# Side-chain preferences at the interface of a minibinder with ThiamineS

On the bacterial protein ThiamineS, the binder covers a largely hydrophobic face of β-strands, bordered by an acidic loop, an arginine-bearing helix and the C-terminal tail. The binder is a helical miniprotein of 93 residues that meets this surface mainly through its first two helices. All structures and binding effects described here come from computation, and none has been measured.

Target sequence: MTPRRTVDRMPVVTFTRTLERHLAAPATRVAGATVREALDEVFRANPRLRSYVLDDQGRLRKHVVVFVDGELVADRDRLTDAVRPSSAVFVMQALSGG

Starting binder sequence: SNSGLSAEHVLRIVRNIVREARRTGDVRQLIVNVGQLLEAVDDERFAQLVALAQRLRGEERDDVLAATREGILAAARSPEELERARRRWAAAA

Here is the predicted structure of the unmutated complex.
Amino acid sequence: MTPRRTVDRMPVVTFTRTLERHLAAPATRVAGATVREALDEVFRANPRLRSYVLDDQGRLRKHVVVFVDGELVADRDRLTDAVRPSSAVFVMQALSGG
Amino acid sequence: SNSGLSAEHVLRIVRNIVREARRTGDVRQLIVNVGQLLEAVDDERFAQLVALAQRLRGEERDDVLAATREGILAAARSPEELERARRRWAAAA
């Protein structure tokens, strides 16, 4: 039985907005133990995404939501929500509430 | 490569989107958001999602299934993509 490679145990970050270049394919495997850390790794590799996701203070923009394993991220300001090596992180534009 | 989302993760996201849309009343954005999500989901996982959604109860089941169907139809950008979306739904339902 062959053990899994370490890269297969890294969080996967996926964006659903069609932000240029079909960013939904392929998903990106990145290091990180929190949403903040995982997103920072994505932005390092693709700096254009940062301004679509975060405001100038590094907080999630109002129209952006993030899910970890299907659950909505609670800490929109500091993004301290935990991610595990098996986690799927999903970033999308949300509807504005009235 | 794949998004890493399981059908259960996708269902959770769709349910959250539907709940938010019911709170705000913005059905158009609901359909767009679900469509964007489902572009990241392959046919096998999509069929699993529909099967899970069919096990929901009452009004939520109807809303989730409708959002899923309308989402993949609305995401189509050509007649060919629309026909593929229709086949995808028919195979899963």

Each mutant is made from the running best, initially the starting binder, and is compared with it. Substitutions always refer to the binder.

## The target's acidic loop and C-terminal tail

R12Y, in helix 1, is predicted to weaken binding and is set aside. The original arginine forms a salt bridge with target Glu71, hydrogen-bonds to the Asp69 backbone and lies against Gly70 and Glu71. The tyrosine mutant cannot be placed reliably, so its contacts are unknown, but losing a positive charge beside an acidic loop is a plausible cause.

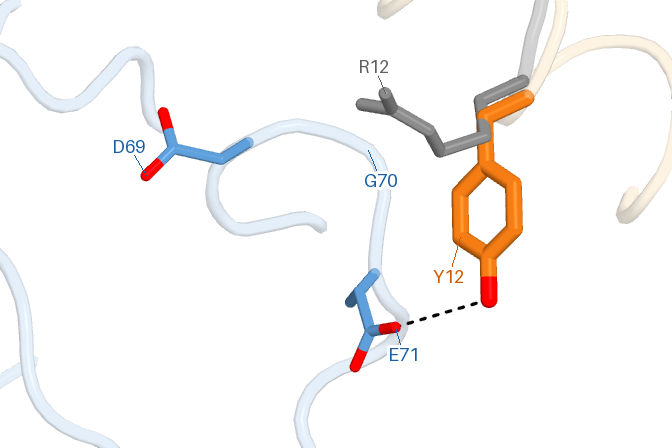
R12Y is shown with the old side chain in gray, the new one in orange, and target Asp69, Gly70 and Glu71 in blue. The close-ups each come from a single predicted structure, whose polar contacts are dashed; the text counts only contacts that most of the models share.

With D26R, predicted binding is unchanged and the starting binder remains the running best. The aspartate, in the loop after helix 1, has no consistent partner, whereas arginine reaches target Leu95 without evident benefit.

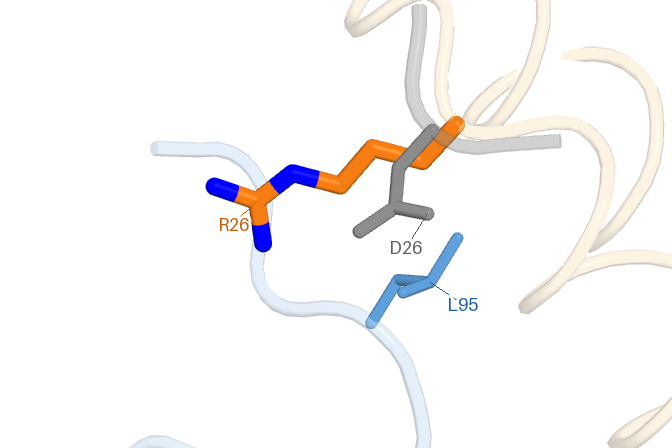
D26R beside target Leu95.

Predicted affinity decreases with Q29V, in helix 2, so glutamine is retained. It rests against target Leu95, while the valine mutant yields no dependable model of the complex. Valine branches close to the backbone, which may disfavor the helix or crowd the target's tail.

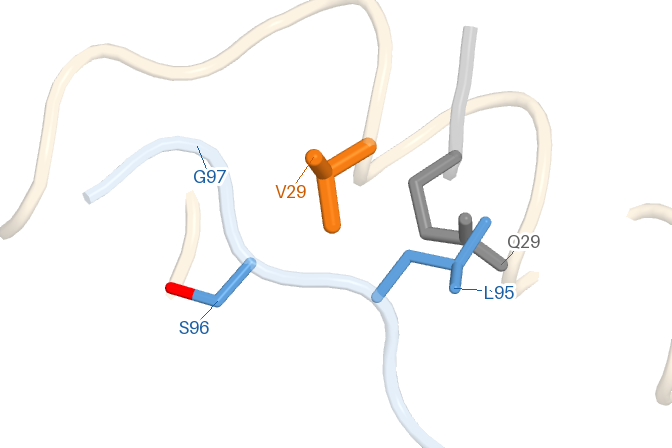
Q29V with target Leu95, Ser96 and Gly97.

With Q29A, predicted affinity increases greatly, and this mutant becomes the running best. Alanine keeps the contact with target Leu95. Binder Asn33 now meets that leucine too, and binder Gln36 gains a hydrogen bond to target Thr18, although binder Arg12 no longer lies against target Glu71. Since valine has the opposite effect, hydrophobicity alone is an unlikely explanation. A small, helix-favoring residue probably lets helix 2 settle more closely against the tail.

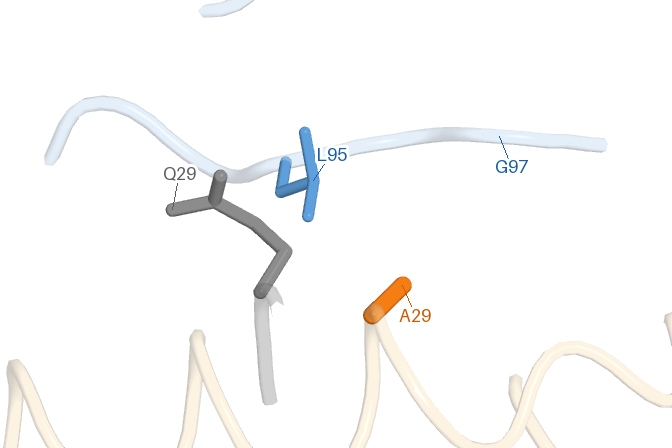
Q29A with target Leu95 and Gly97.

T24N, at the end of helix 1, leaves predicted binding unchanged and is not kept. Threonine only grazes target Gly98 and asparagine has no lasting contact, so there seems little to lose.

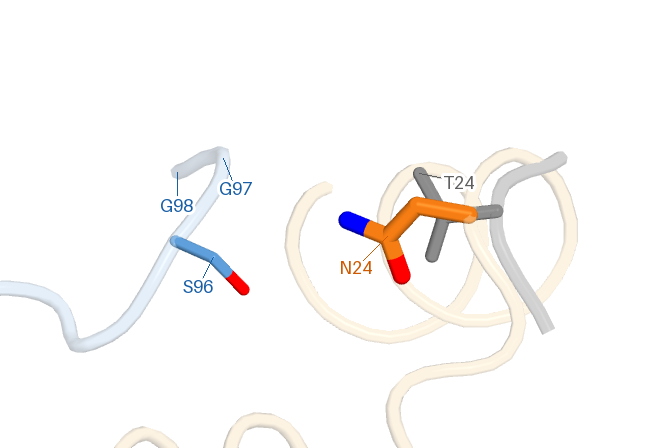
T24N near target Ser96, Gly97 and Gly98.

The loop substitution D26N also has no appreciable effect on predicted affinity. In the current running best, the aspartate touches target Gly97 and hydrogen-bonds to its backbone; asparagine bonds to the backbone of target Ser96 instead. The exchange appears even, and aspartate stays.

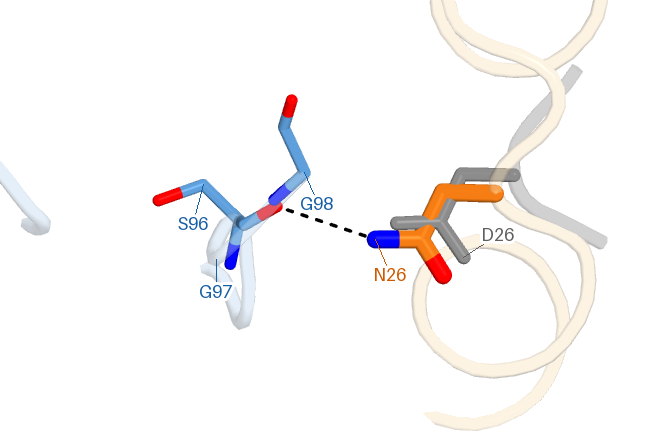
D26N alongside target Ser96, Gly97 and Gly98.

## The hydrophobic face of the target's strands

N16H, in helix 1, is predicted to strengthen binding and joins Q29A in the running best. Asparagine lies against target Phe67, whereas histidine spans both Phe67 and Leu72. Its flat ring plausibly covers more of this nonpolar patch while retaining polar atoms. The gain comes despite loss of the hydrogen bond between binder Gln36 and target Thr18.

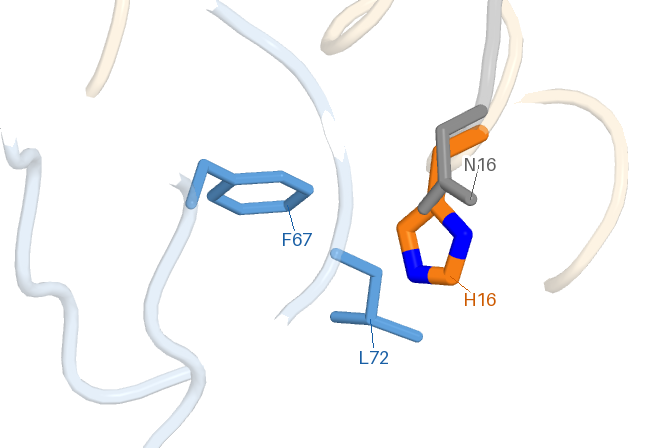
N16H with target Phe67 and Leu72.

When I17F in helix 1 is combined with A40V in helix 2, the modelled interface improves, and both are carried forward. In this background the isoleucine has no persistent contact, but phenylalanine reaches target Phe67, Met92 and Gly98. The alanine only brushes target Phe90, while valine sits against Thr14 and Phe90. Both larger side chains may fill space over the strands, but this mutant cannot separate their contributions.

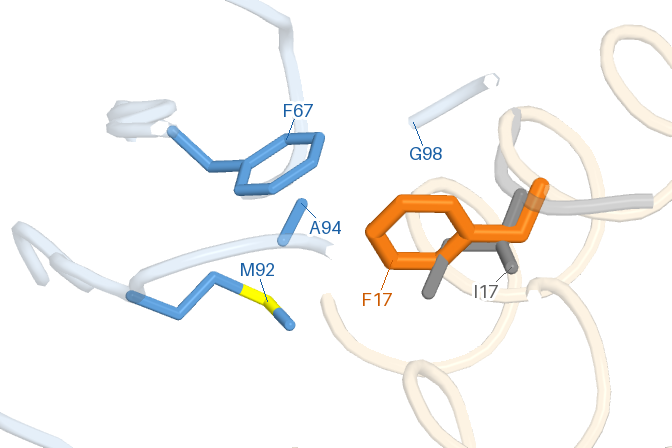
I17F among target Phe67, Met92, Ala94 and Gly98.

## Where the strands meet the loops

Predicted binding is unchanged by H9N, in helix 1, and histidine is retained. Both residues lie against target Asp69, and asparagine adds a hydrogen bond to its backbone. Such a bond may do little more than replace one with water.

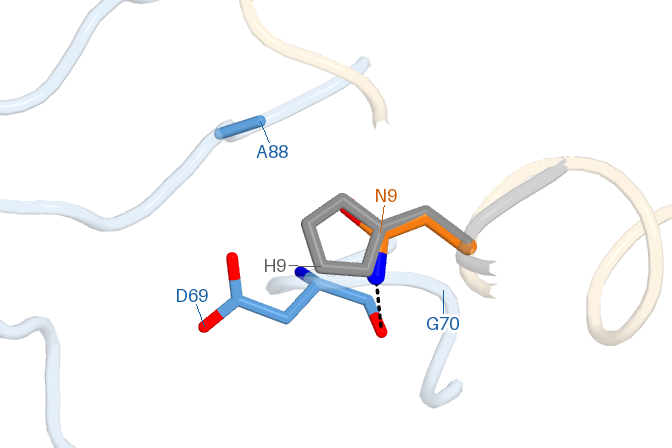
H9N near target Asp69, Gly70 and Ala88.

N33D, in helix 2, neither raises nor lowers predicted affinity and is not adopted. Like asparagine, aspartate contacts target Met92, Ala94 and Leu95 and hydrogen-bonds to the Leu95 backbone. It adds bonds to the backbone and side chain of target Ser96, while binder Glu20 and Ala29 gain contacts with target Gly98 and Ser96, respectively. The cost of partly burying a charge may offset these additions.

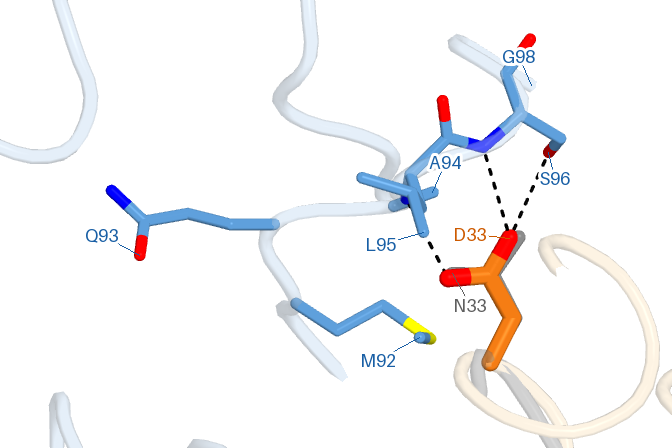
N33D with target Met92, Gln93, Ala94, Leu95, Ser96 and Gly98.

Together, S3F in the N-terminal loop and E20H in helix 1 leave predicted binding about the same, and neither is kept. Serine touches target Thr14 and makes a backbone hydrogen bond to it; phenylalanine instead meets target Val12, Ala27, Thr28 and Arg29. Where glutamate scarcely reaches target Gly98, histidine contacts Ser96 and Gly98 and hydrogen-bonds to their backbones. Binder Val40 gains target Thr16, but binder Leu5 and Arg12 lose their packing against target Ala88 and Glu71, respectively. These gains and losses may cancel.

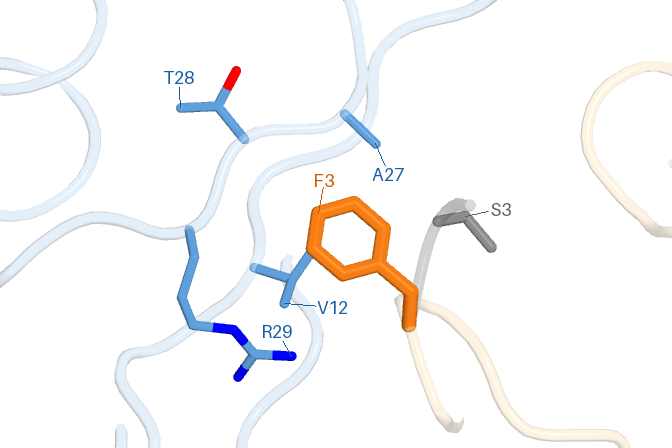
S3F with target Val12, Ala27, Thr28 and Arg29, the old binder superimposed on the new pose.

The modelled interface is no better or worse with L37V, so helix 2 keeps its leucine. Leucine contacts target Phe90, and valine contacts both Phe90 and Met92, suggesting that either aliphatic shape suits this patch.

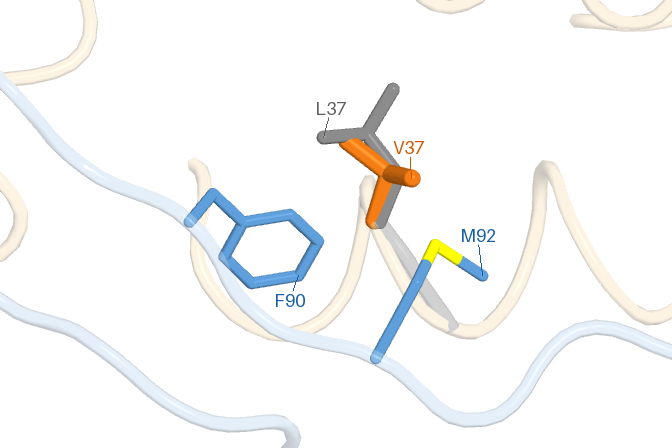
L37V against target Phe90 and Met92.

N2Q, near the binder's N-terminus, makes no difference to predicted binding and is dropped. Asparagine skims target Val12 and Ala27, and the longer glutamine adds only an equally faint approach to Thr14.

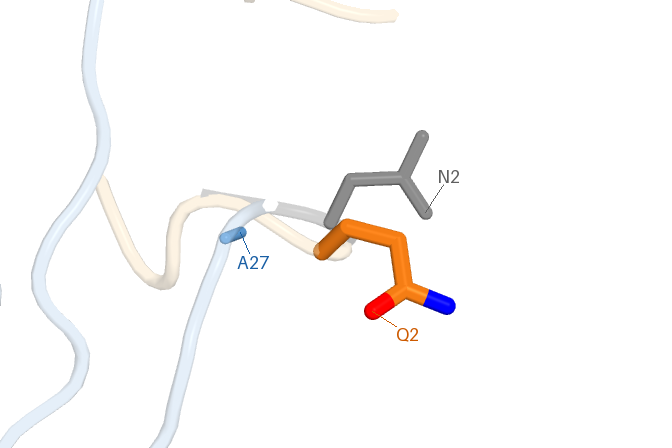
N2Q near target Ala27.

With F17H, predicted affinity holds steady, and phenylalanine remains in helix 1. Histidine keeps the contact with target Met92 but not those with Phe67 and Gly98, and the salt bridge from binder Glu39 to target Arg17 disappears. The contacts do not explain why these losses are tolerated, but phenylalanine itself appears not to be essential.

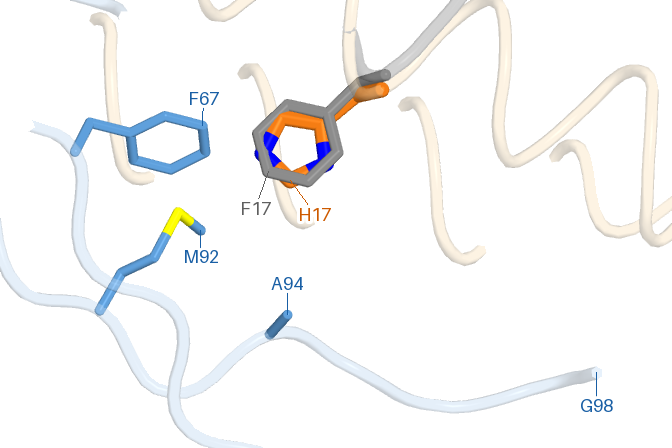
F17H among target Phe67, Met92, Ala94 and Gly98.

N33M leaves predicted binding unchanged and is not carried forward. Methionine retains target Met92 but gives up the asparagine's contacts with Ala94 and Leu95, including the backbone hydrogen bond. Binder Ala29 also loses target Leu95, and binder Gln36 loses target Thr16 and Met92. Easier burial of a nonpolar side chain might compensate, though the contacts alone do not account for the result.

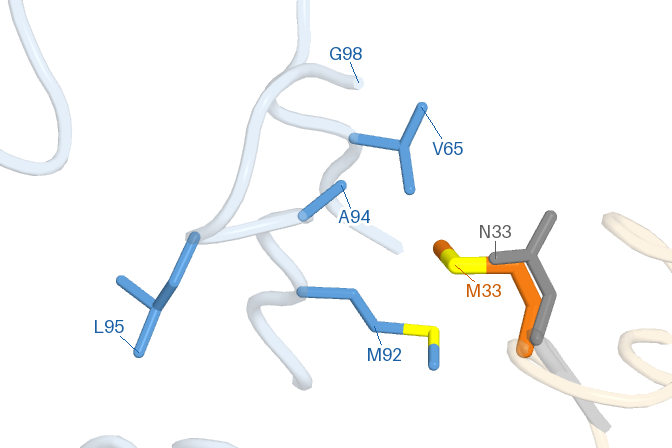
N33M with target Val65, Met92, Ala94, Leu95 and Gly98.

## The rim and the binder's supporting helices

Predicted affinity is unaffected by R77Q, in a binder loop, and arginine stays. It hydrogen-bonds to target Thr18 but sits near the positive charges of target Arg17 and Arg21. Glutamine makes no sustained contact, and binder Glu39 loses its salt bridge to target Arg17. Relief of repulsion may balance the lost bonds.

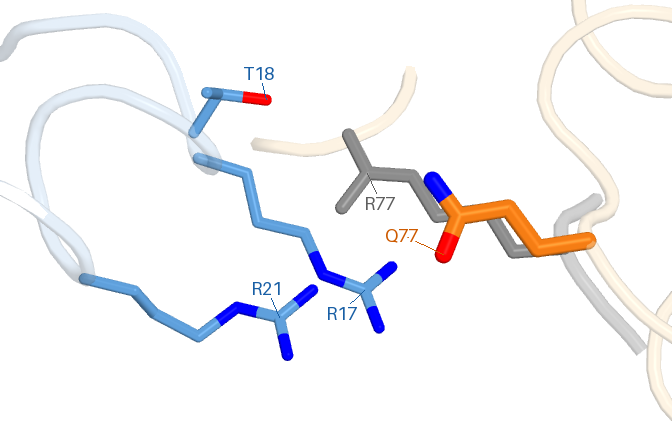
R77Q near target Arg17, Thr18 and Arg21.

V50S, in helix 3, does not shift predicted binding and is not retained. Neither residue engages the target, which probably explains the indifference to polarity here.

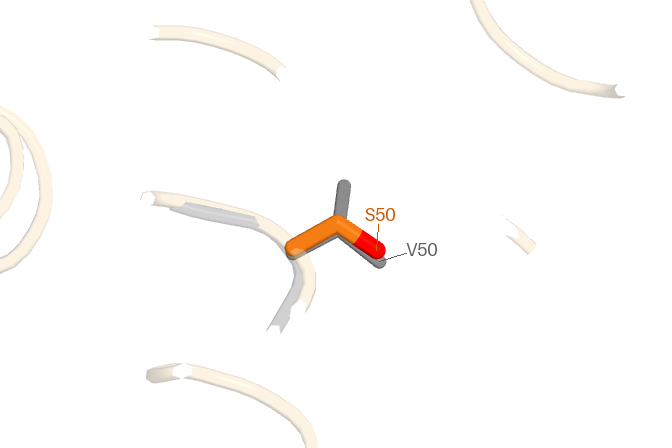
V50S, with no target residue close enough to be drawn.

For L73V, in helix 4, predicted binding is likewise unchanged, and leucine is kept. Shortening this side chain neither removes nor creates a stable target contact.

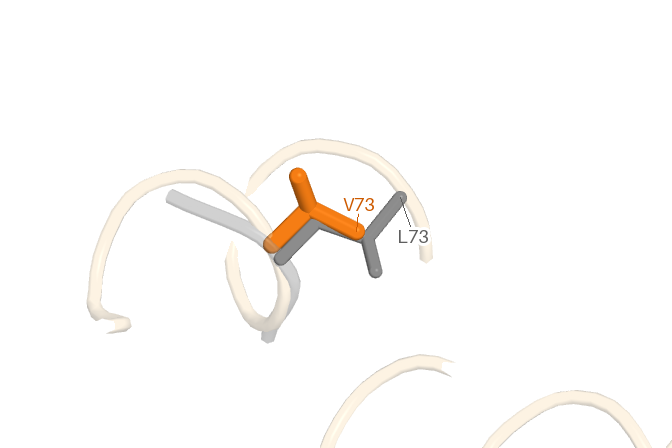
L73V, with no target residue within drawing range.

E20M, in helix 1, has a neutral effect on predicted affinity and does not replace the running best. Methionine rests on target Gly98, which glutamate only grazes, but binder His16 loses contact with target Leu72. One small gain seems to be traded for one small loss.

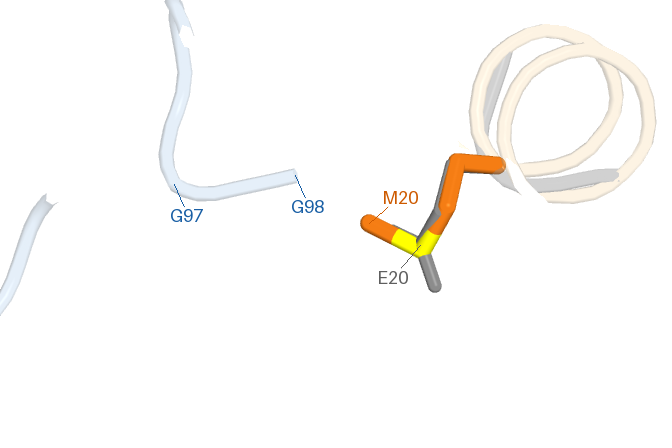
E20M beside target Gly97 and Gly98.

## The interface as a whole

The best design in the series carries Q29A, N16H, I17F and A40V. Its predicted binding is greatly improved over that of the starting binder, and its interface is modelled with confidence.

Final binder sequence: SNSGLSAEHVLRIVRHFVREARRTGDVRALIVNVGQLLEVVDDERFAQLVALAQRLRGEERDDVLAATREGILAAARSPEELERARRRWAAAA

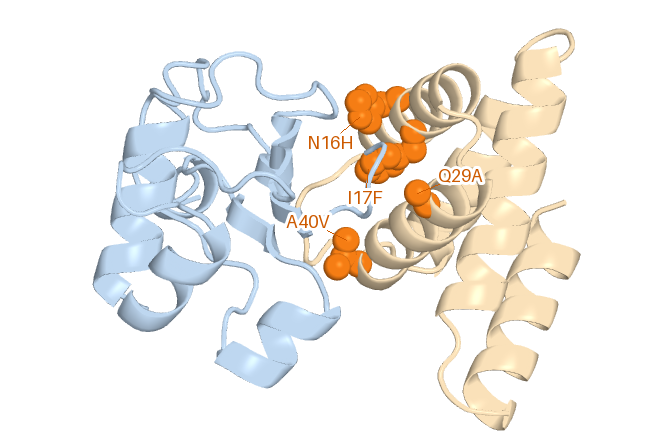
The whole final complex, with the target in pale blue, the binder in pale orange and the side chains that differ from the start as orange spheres.

The predictions favor a binder that covers target Phe67, Phe90 and Met92 with rings and aliphatic side chains while lying close to the tail at Leu95. The clearest preference is for alanine at binder position 29. Histidine is favored over asparagine at binder position 16. Phenylalanine at 17 and valine at 40 are favored as a pair, although histidine serves about as well at 17, and either leucine or valine suits position 37.

Around this core, the predictions favor keeping binder Arg12 against the acidic loop. In the final model, binder Ser3 and Leu5 also meet the strands, and binder Glu39 and Glu81 form salt bridges with target Arg17, though the Glu39 bridge can be lost without predicted cost. Binder position 33 accepts asparagine, aspartate or methionine.

The substitutions to avoid are tyrosine at binder position 12 and β-branched valine at 29, both of which reduce predicted binding. Extra hydrogen bonds to the target's loops, and the changes tried away from the interface, bring no predicted advantage.